The target is an addiction module toxin of the RelE/StbE family, from the endosymbiont GvMRE of Glomus versiforme.

Target sequence: MYKVEWKDEALEGLAEIGLAGKKIKDRVETHLVKNPTGLGKPLKGDNFKGLWKYRCFDKYRVIYQVLKTRLIITVVEAGLRKDIYRKLGRKF

Starting minibinder: MSLRELLSEASPEQRREFWRALRRYRRQAARDRRAGRPYSKAGSDAYDEFSDAASAAASSREVFARIIRRVNNQ

Predicted structure:
Amino acid sequence: MYKVEWKDEALEGLAEIGLAGKKIKDRVETHLVKNPTGLGKPLKGDNFKGLWKYRCFDKYRVIYQVLKTRLIITVVEAGLRKDIYRKLGRKF
Amino acid sequence: MSLRELLSEASPEQRREFWRALRRYRRQAARDRRAGRPYSKAGSDAYDEFSDAASAAASSREVFARIIRRVNNQ
């Protein structure tokens, strides 16, 4: 079972969406950790190599990295799908 | 910039896949709006196919973000 690390930006994204953010954090820490490469999908394109996406409640996305050798999930962004992909482009 | 200009460095295959996925997403989004269901499973699936096509076709993360913003403001 994976450990979860949360980047500050991801925690800020969860805080922006209120009570849904707590449910998303719980879902990641109890469900995604069991099978991060089966429950999520890799982002397409060379500019996003190494990043994965996980759908929560249809309108939310969690963007993360998976380090299989150490069993670590690093969540880099989380929030509404319309906002999260925009944030990924701007920050990098 | 137009969507066409934002995809100027994409391959012909990537452009075809992008436009196909965008059309499918727009049709599903319109159906969902008419039904009063802005976040359906089918709509979420279509959005993911569109965003996958966009990320594959974008020459940079900035171009990707501009594509997403343009479509979100439809």
């Amino acid at each position: 079972m994976y450990k979860v690390e949360w980047k500050d930006e991801a925690l800020e994204g969860l805080a922006e969406i209120g009570l849904a953010g707590k449910k998303i954090k719980d879902r990641v820490e109890t469900h995604l950790v069991k099978n991060p490469t089966g429950l999520g999908k890799p982002l397409k394109g060379d500019n996003f190599k190494g990043l994965w996406k996980y759908r929560c409640f249809d309108k939310y996305r969690v963007i993360y990295q998976v380090l299989k050798t150490r069993l670590i999930i690093t969540v880099v962004e989380a929030g509404l799908r319309k906002d999260i992909y925009r944030k990924l482009g701007r920050k990098f | 910039m137009s969507l066409r200009e934002l995809l100027s460095e994409a391959s012909p295959e990537q452009r075809r896949e992008f436009w196909r996925a965008l059309r499918r997403y727009r049709r599903q989004a319109a159906r969902d709006r008419r039904a009063g269901r802005p976040y359906s499973k089918a709509g979420s699936d279509a959005y993911d196919e569109f965003s996958d096509a966009a990320s594959a076709a974008a020459s940079s993360r900035e171009v990707f973000a501009r594509i997403i913003r343009r479509v979100n403001n439809q």

All structures and binding effects described here are computed, and none has been measured.

What happens when the binder receives Ala58Val and Phe64Trp?

Prediction: It binds far worse, with no reliable pose. In the parent, the best design so far, Ala58 makes a backbone hydrogen bond to target Asn47, and Phe64 rests against target Phe48 and Tyr85. Either larger side chain might crowd the interface.

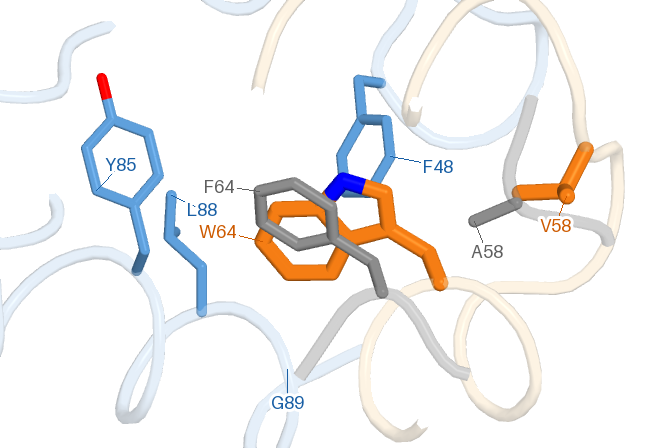
Phe64Trp and Ala58Val near target Phe48 and Tyr85, with old side chains gray, new ones orange and target residues blue. Dashes in these pictures mark polar contacts in a single prediction; some don't hold up in repeat predictions, and the text doesn't count them.

What does Asp48Glu do?

Prediction: The modelled interaction gets weaker. Binder Asp48 forms salt bridges with target Arg55 and Arg61. Glutamate keeps Arg61 and reaches target Lys53 and Tyr85, but gives up Arg55, suggesting that the acid's length matters as well as its charge.

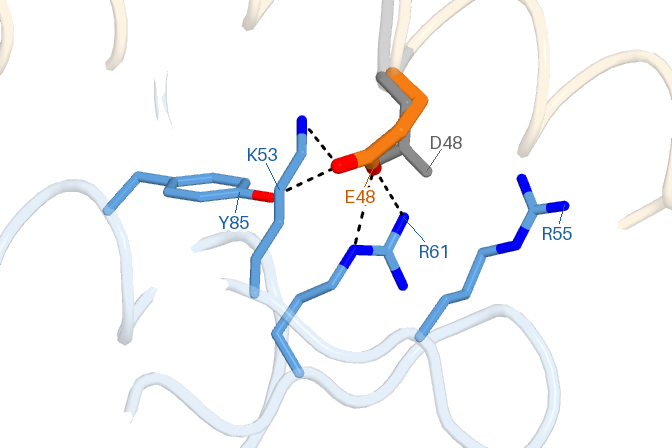
Asp48Glu with target Lys53, Arg55, Arg61 and Tyr85.

How do Tyr39Leu and Ser55Asn fare together?

Prediction: They are very damaging, leaving no dependable pose. The parent's Tyr39 lies against target Lys59 and Arg81, while its Ser55 hydrogen-bonds to the backbone of target Lys44 and touches Phe48. Either swap could be responsible.

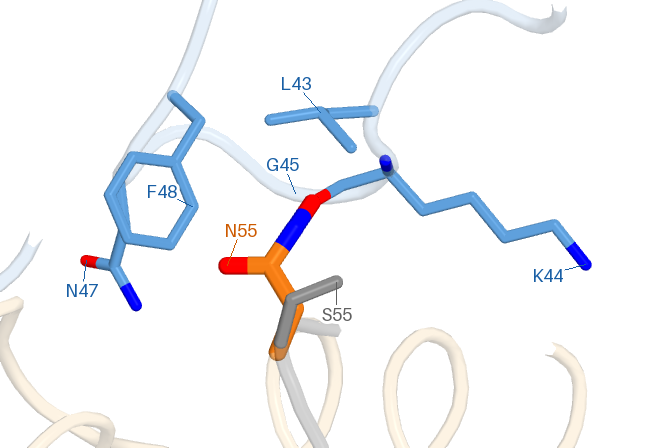
Ser55Asn near target Lys44, Asn47 and Phe48.

What about Asp48Gln with Ser55Trp?

Prediction: This variant also binds far worse and cannot be placed with confidence. Glutamine removes the charge that pairs with target Arg55 and Arg61, and tryptophan may be too bulky for the serine's place beside target Lys44.

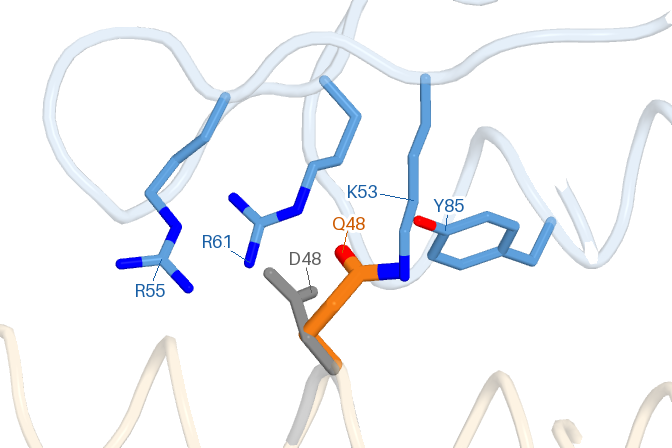
Asp48Gln, laid onto the parent's pose, with target Lys53, Arg55 and Arg61.

What follows from Asp52Tyr and Arg69Gln?

Prediction: The pair is highly deleterious, and the pose becomes uncertain. Glutamine removes a positive charge near target Arg90, but tyrosine cannot make the salt bridge from binder Asp52 to target Lys53. That loss may outweigh any relief.

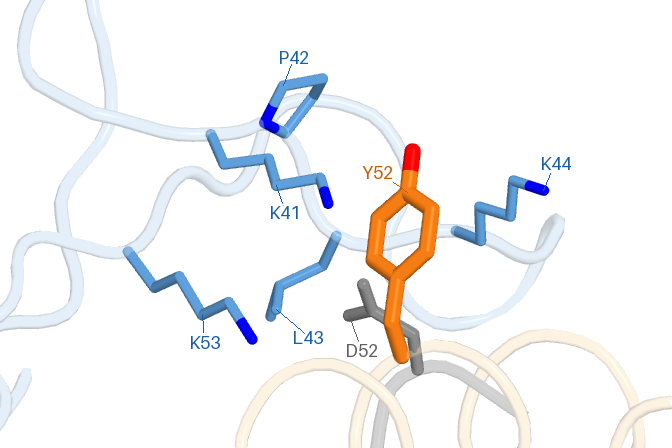
Asp52Tyr near target Lys44 and Lys53.

What is the effect of Ser51Val?

Prediction: The variant binds better and becomes the parent. Both residues, in the binder's third helix, sit against target Tyr85, and valine probably offers the ring more nonpolar surface. Binder Ser44 also gains a hydrogen bond to target Asp58.

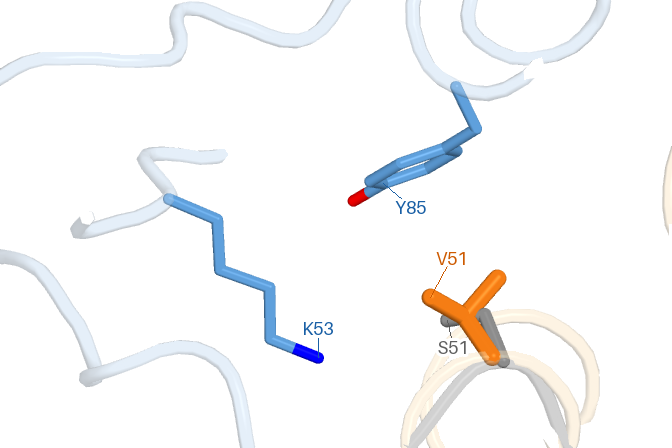
Ser51Val with target Lys53 and Tyr85.

What do Ser44Gly and Phe64Ile do?

Prediction: The modelled interaction gets much weaker. Binder Ser44 hydrogen-bonds to target Arg55, Asp58 and Arg81, whereas glycine hardly reaches that surface. Ile64 keeps target Phe48 but trades Tyr85 for Asn47. Both losses could contribute.

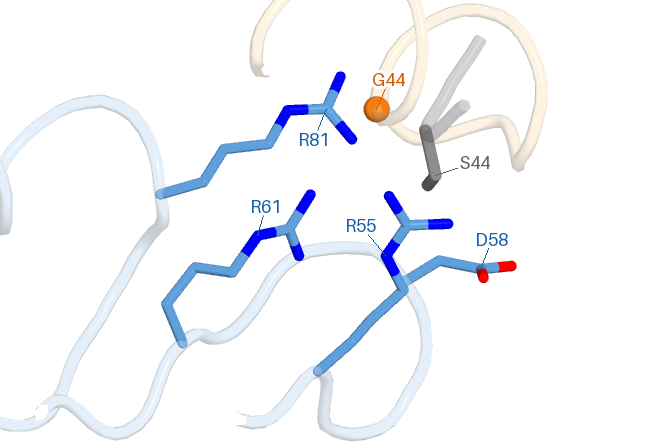
Ser44Gly with target Arg55, Asp58, Arg61 and Arg81.

How does Tyr39Gly fare?

Prediction: It is harmful. The ring on this binder loop lies against target Lys59 and Arg81, while glycine only grazes target Asp58. Binder Ser44 also loosens its hold on Asp58, so the tyrosine may steady this whole region.

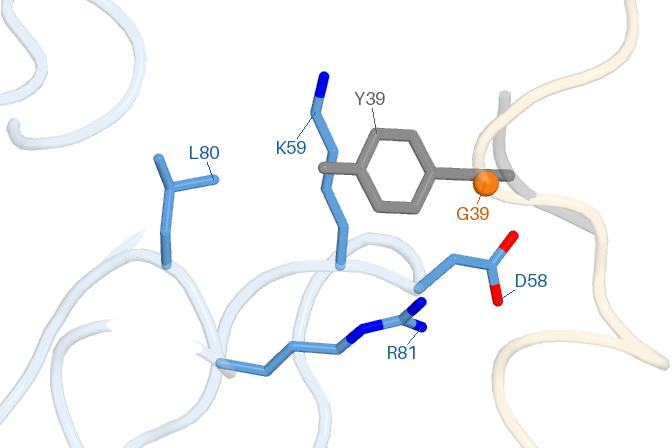
Tyr39Gly with target Asp58, Lys59 and Arg81.

What does Ser60Gln change?

Prediction: The variant binds worse. Either loop residue only brushes target Asn47, so the local contacts do not explain the result. Farther away, binder Ser44 loses a hydrogen bond to target Asp58.

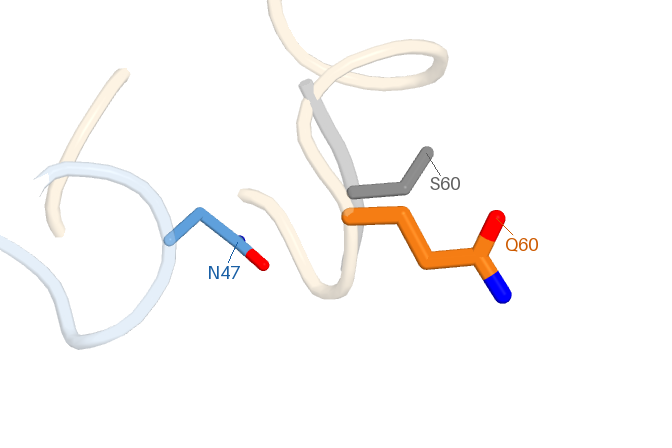
Ser60Gln beside target Asn47.

What about Tyr47Phe?

Prediction: It is neutral, and the parent keeps tyrosine. Both rings lie against target Arg81 and Tyr85, so the hydroxyl seems to add little in this design.

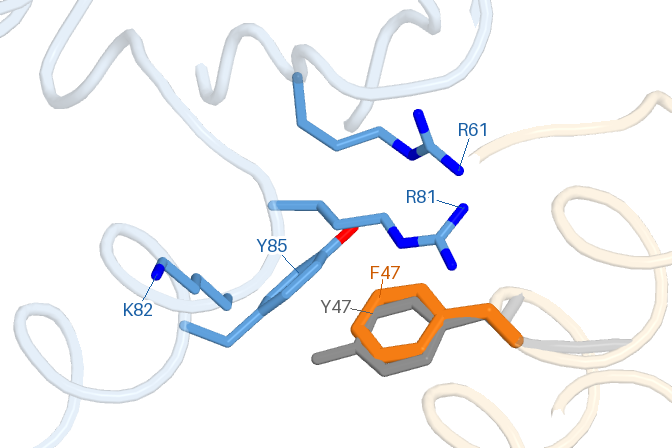
Tyr47Phe with target Arg81 and Tyr85.

And Tyr47Phe together with Val51Ser?

Prediction: The modelled interaction weakens. Binder Phe47 keeps the ring contacts, but Ser51 makes only glancing contact with target Tyr85. Since Tyr47Phe alone is neutral, losing the valine is the likely cause.

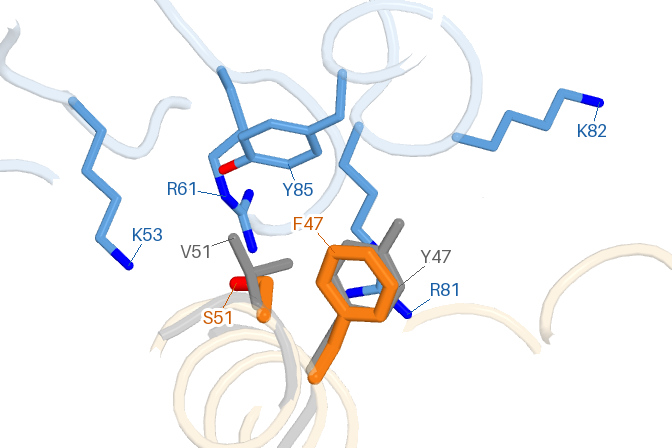
Tyr47Phe and Val51Ser with target Lys53, Arg81 and Tyr85.

How do Ser59Pro and Asn72Lys fare?

Prediction: They are very harmful. Proline, which has no amide hydrogen, loses the backbone hydrogen bond from binder position 59 to target Asn47. Lys72 trades a hydrogen bond to the backbone of target Lys82 for a salt bridge with Asp83, but brings positive charge near target Arg86. The two effects cannot be separated.

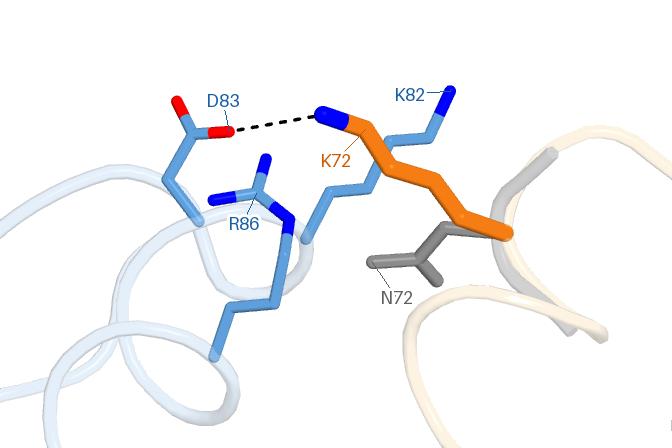
Asn72Lys with target Lys82, Asp83 and Arg86.

What happens with Val51Thr and Asn72Leu?

Prediction: The pair is beneficial, and both swaps carry forward. Threonine, branched like valine, stays against target Tyr85. Leu72 gives up the backbone hydrogen bond to target Lys82 but still leans on that residue, perhaps favoring its hydrocarbon stem. Binder Tyr47 gains a hydrogen bond to the backbone of target Arg81. Neither swap can be credited alone.

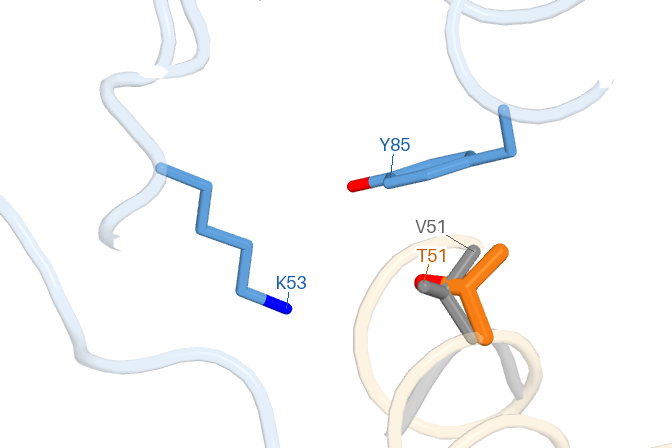
Val51Thr with target Lys53 and Tyr85.

What does Phe64Met do?

Prediction: The variant binds far better and becomes the parent. Methionine, in the binder's fourth helix, meets target Phe48 and Tyr85 just as phenylalanine does. Binder Asp48 gains a salt bridge with target Lys53, and binder Arg61 a hydrogen bond to the backbone of target Leu88, although binder Tyr47 leaves Tyr85. A flexible, unbranched chain may let the surfaces settle together better than a ring or branch does.

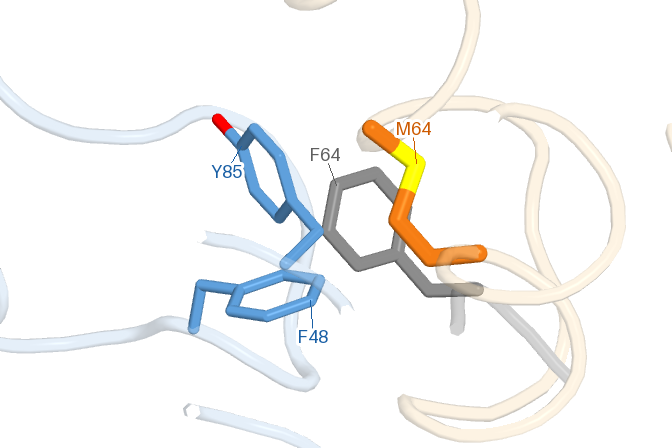
Phe64Met with target Phe48 and Tyr85.

How does Asp48Glu fare in this parent?

Prediction: It is again deleterious. Binder Asp48 now pairs with target Lys53, Arg55 and Arg61. Glutamate still touches Arg55 but loses that salt bridge, and binder Ser44 loses a hydrogen bond to the same arginine. The shorter acid appears to fit this cluster better.

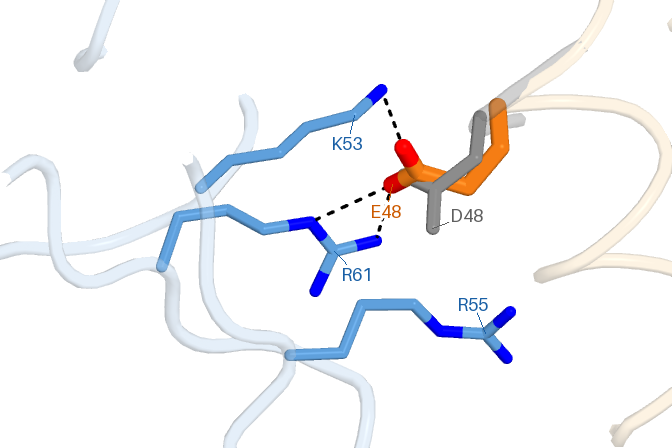
Asp48Glu with target Lys53, Arg55 and Arg61.

What about Gly43Leu with Tyr47Phe?

Prediction: The modelled interaction gets far weaker. Binder Leu43, like glycine, scarcely meets target Arg81, and Phe47 loses the hydrogen bond to that residue's backbone. Tyr47Phe is neutral in an earlier parent lacking this bond, so the cost could come from the hydroxyl, the leucine's bulk or both.

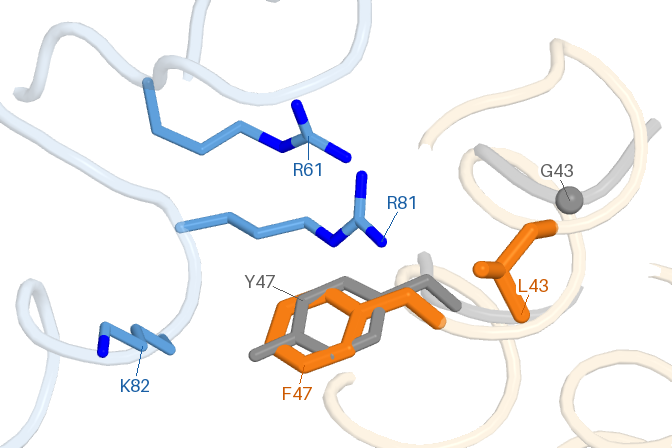
Tyr47Phe and Gly43Leu with target Arg61, Arg81 and Lys82.

What do Ala65Tyr and Ile68Tyr do?

Prediction: They are strongly damaging. Binder Tyr65 stays against target Arg86, but Tyr68 leaves the isoleucine's place on target Tyr85 for Lys82, hydrogen-bonding to its backbone. Binder Leu72 loses Lys82, so the rings may disturb how this helix sits.

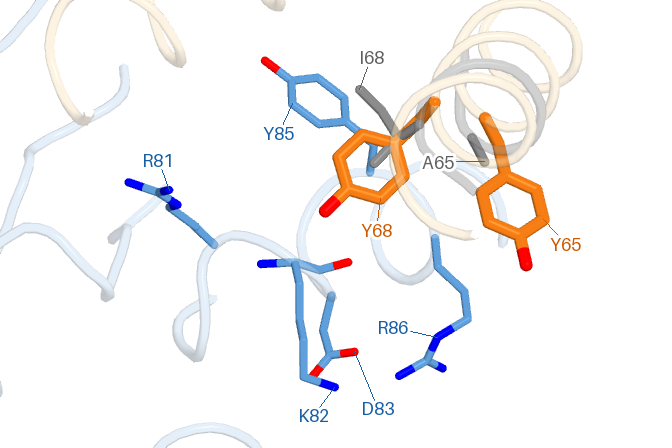
Ile68Tyr and Ala65Tyr with target Lys82, Tyr85 and Arg86.

Which design is best overall?

It carries Ser51Thr, Phe64Met and Asn72Leu. It is predicted to bind far better than the starting design, with a confidently modelled interface.

Final sequence: MSLRELLSEASPEQRREFWRALRRYRRQAARDRRAGRPYSKAGSDAYDEFTDAASAAASSREVMARIIRRVLNQ

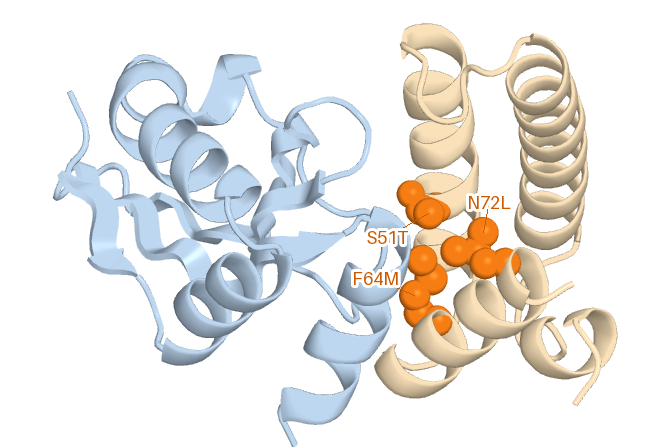
The final complex, with the target pale blue, the binder pale orange and the side chains that differ from the start as orange spheres.

What does this target want from a binder?

The predictions favor acids facing its basic patch: binder Asp48, rather than glutamate, against target Lys53, Arg55 and Arg61, flanked by binder Asp45 and Asp52 and the hydrogen-bonding Ser44. Around target Phe48 and Tyr85, they favor moderately sized binder side chains, with methionine at 64, valine or threonine at 51, and Ile68 retained. Binder Tyr39 and Tyr47 supply rings against target Arg81, and binder Leu72 rests on target Lys82.

They disfavor glycine at binder position 39 and glutamine at 60. Evidence from paired swaps is less certain, but argues against adding bulk at binder positions 43, 55, 58, 65 and 68, removing the acids at 48 or 52, or disturbing the loop's backbone hydrogen bonds to target Asn47.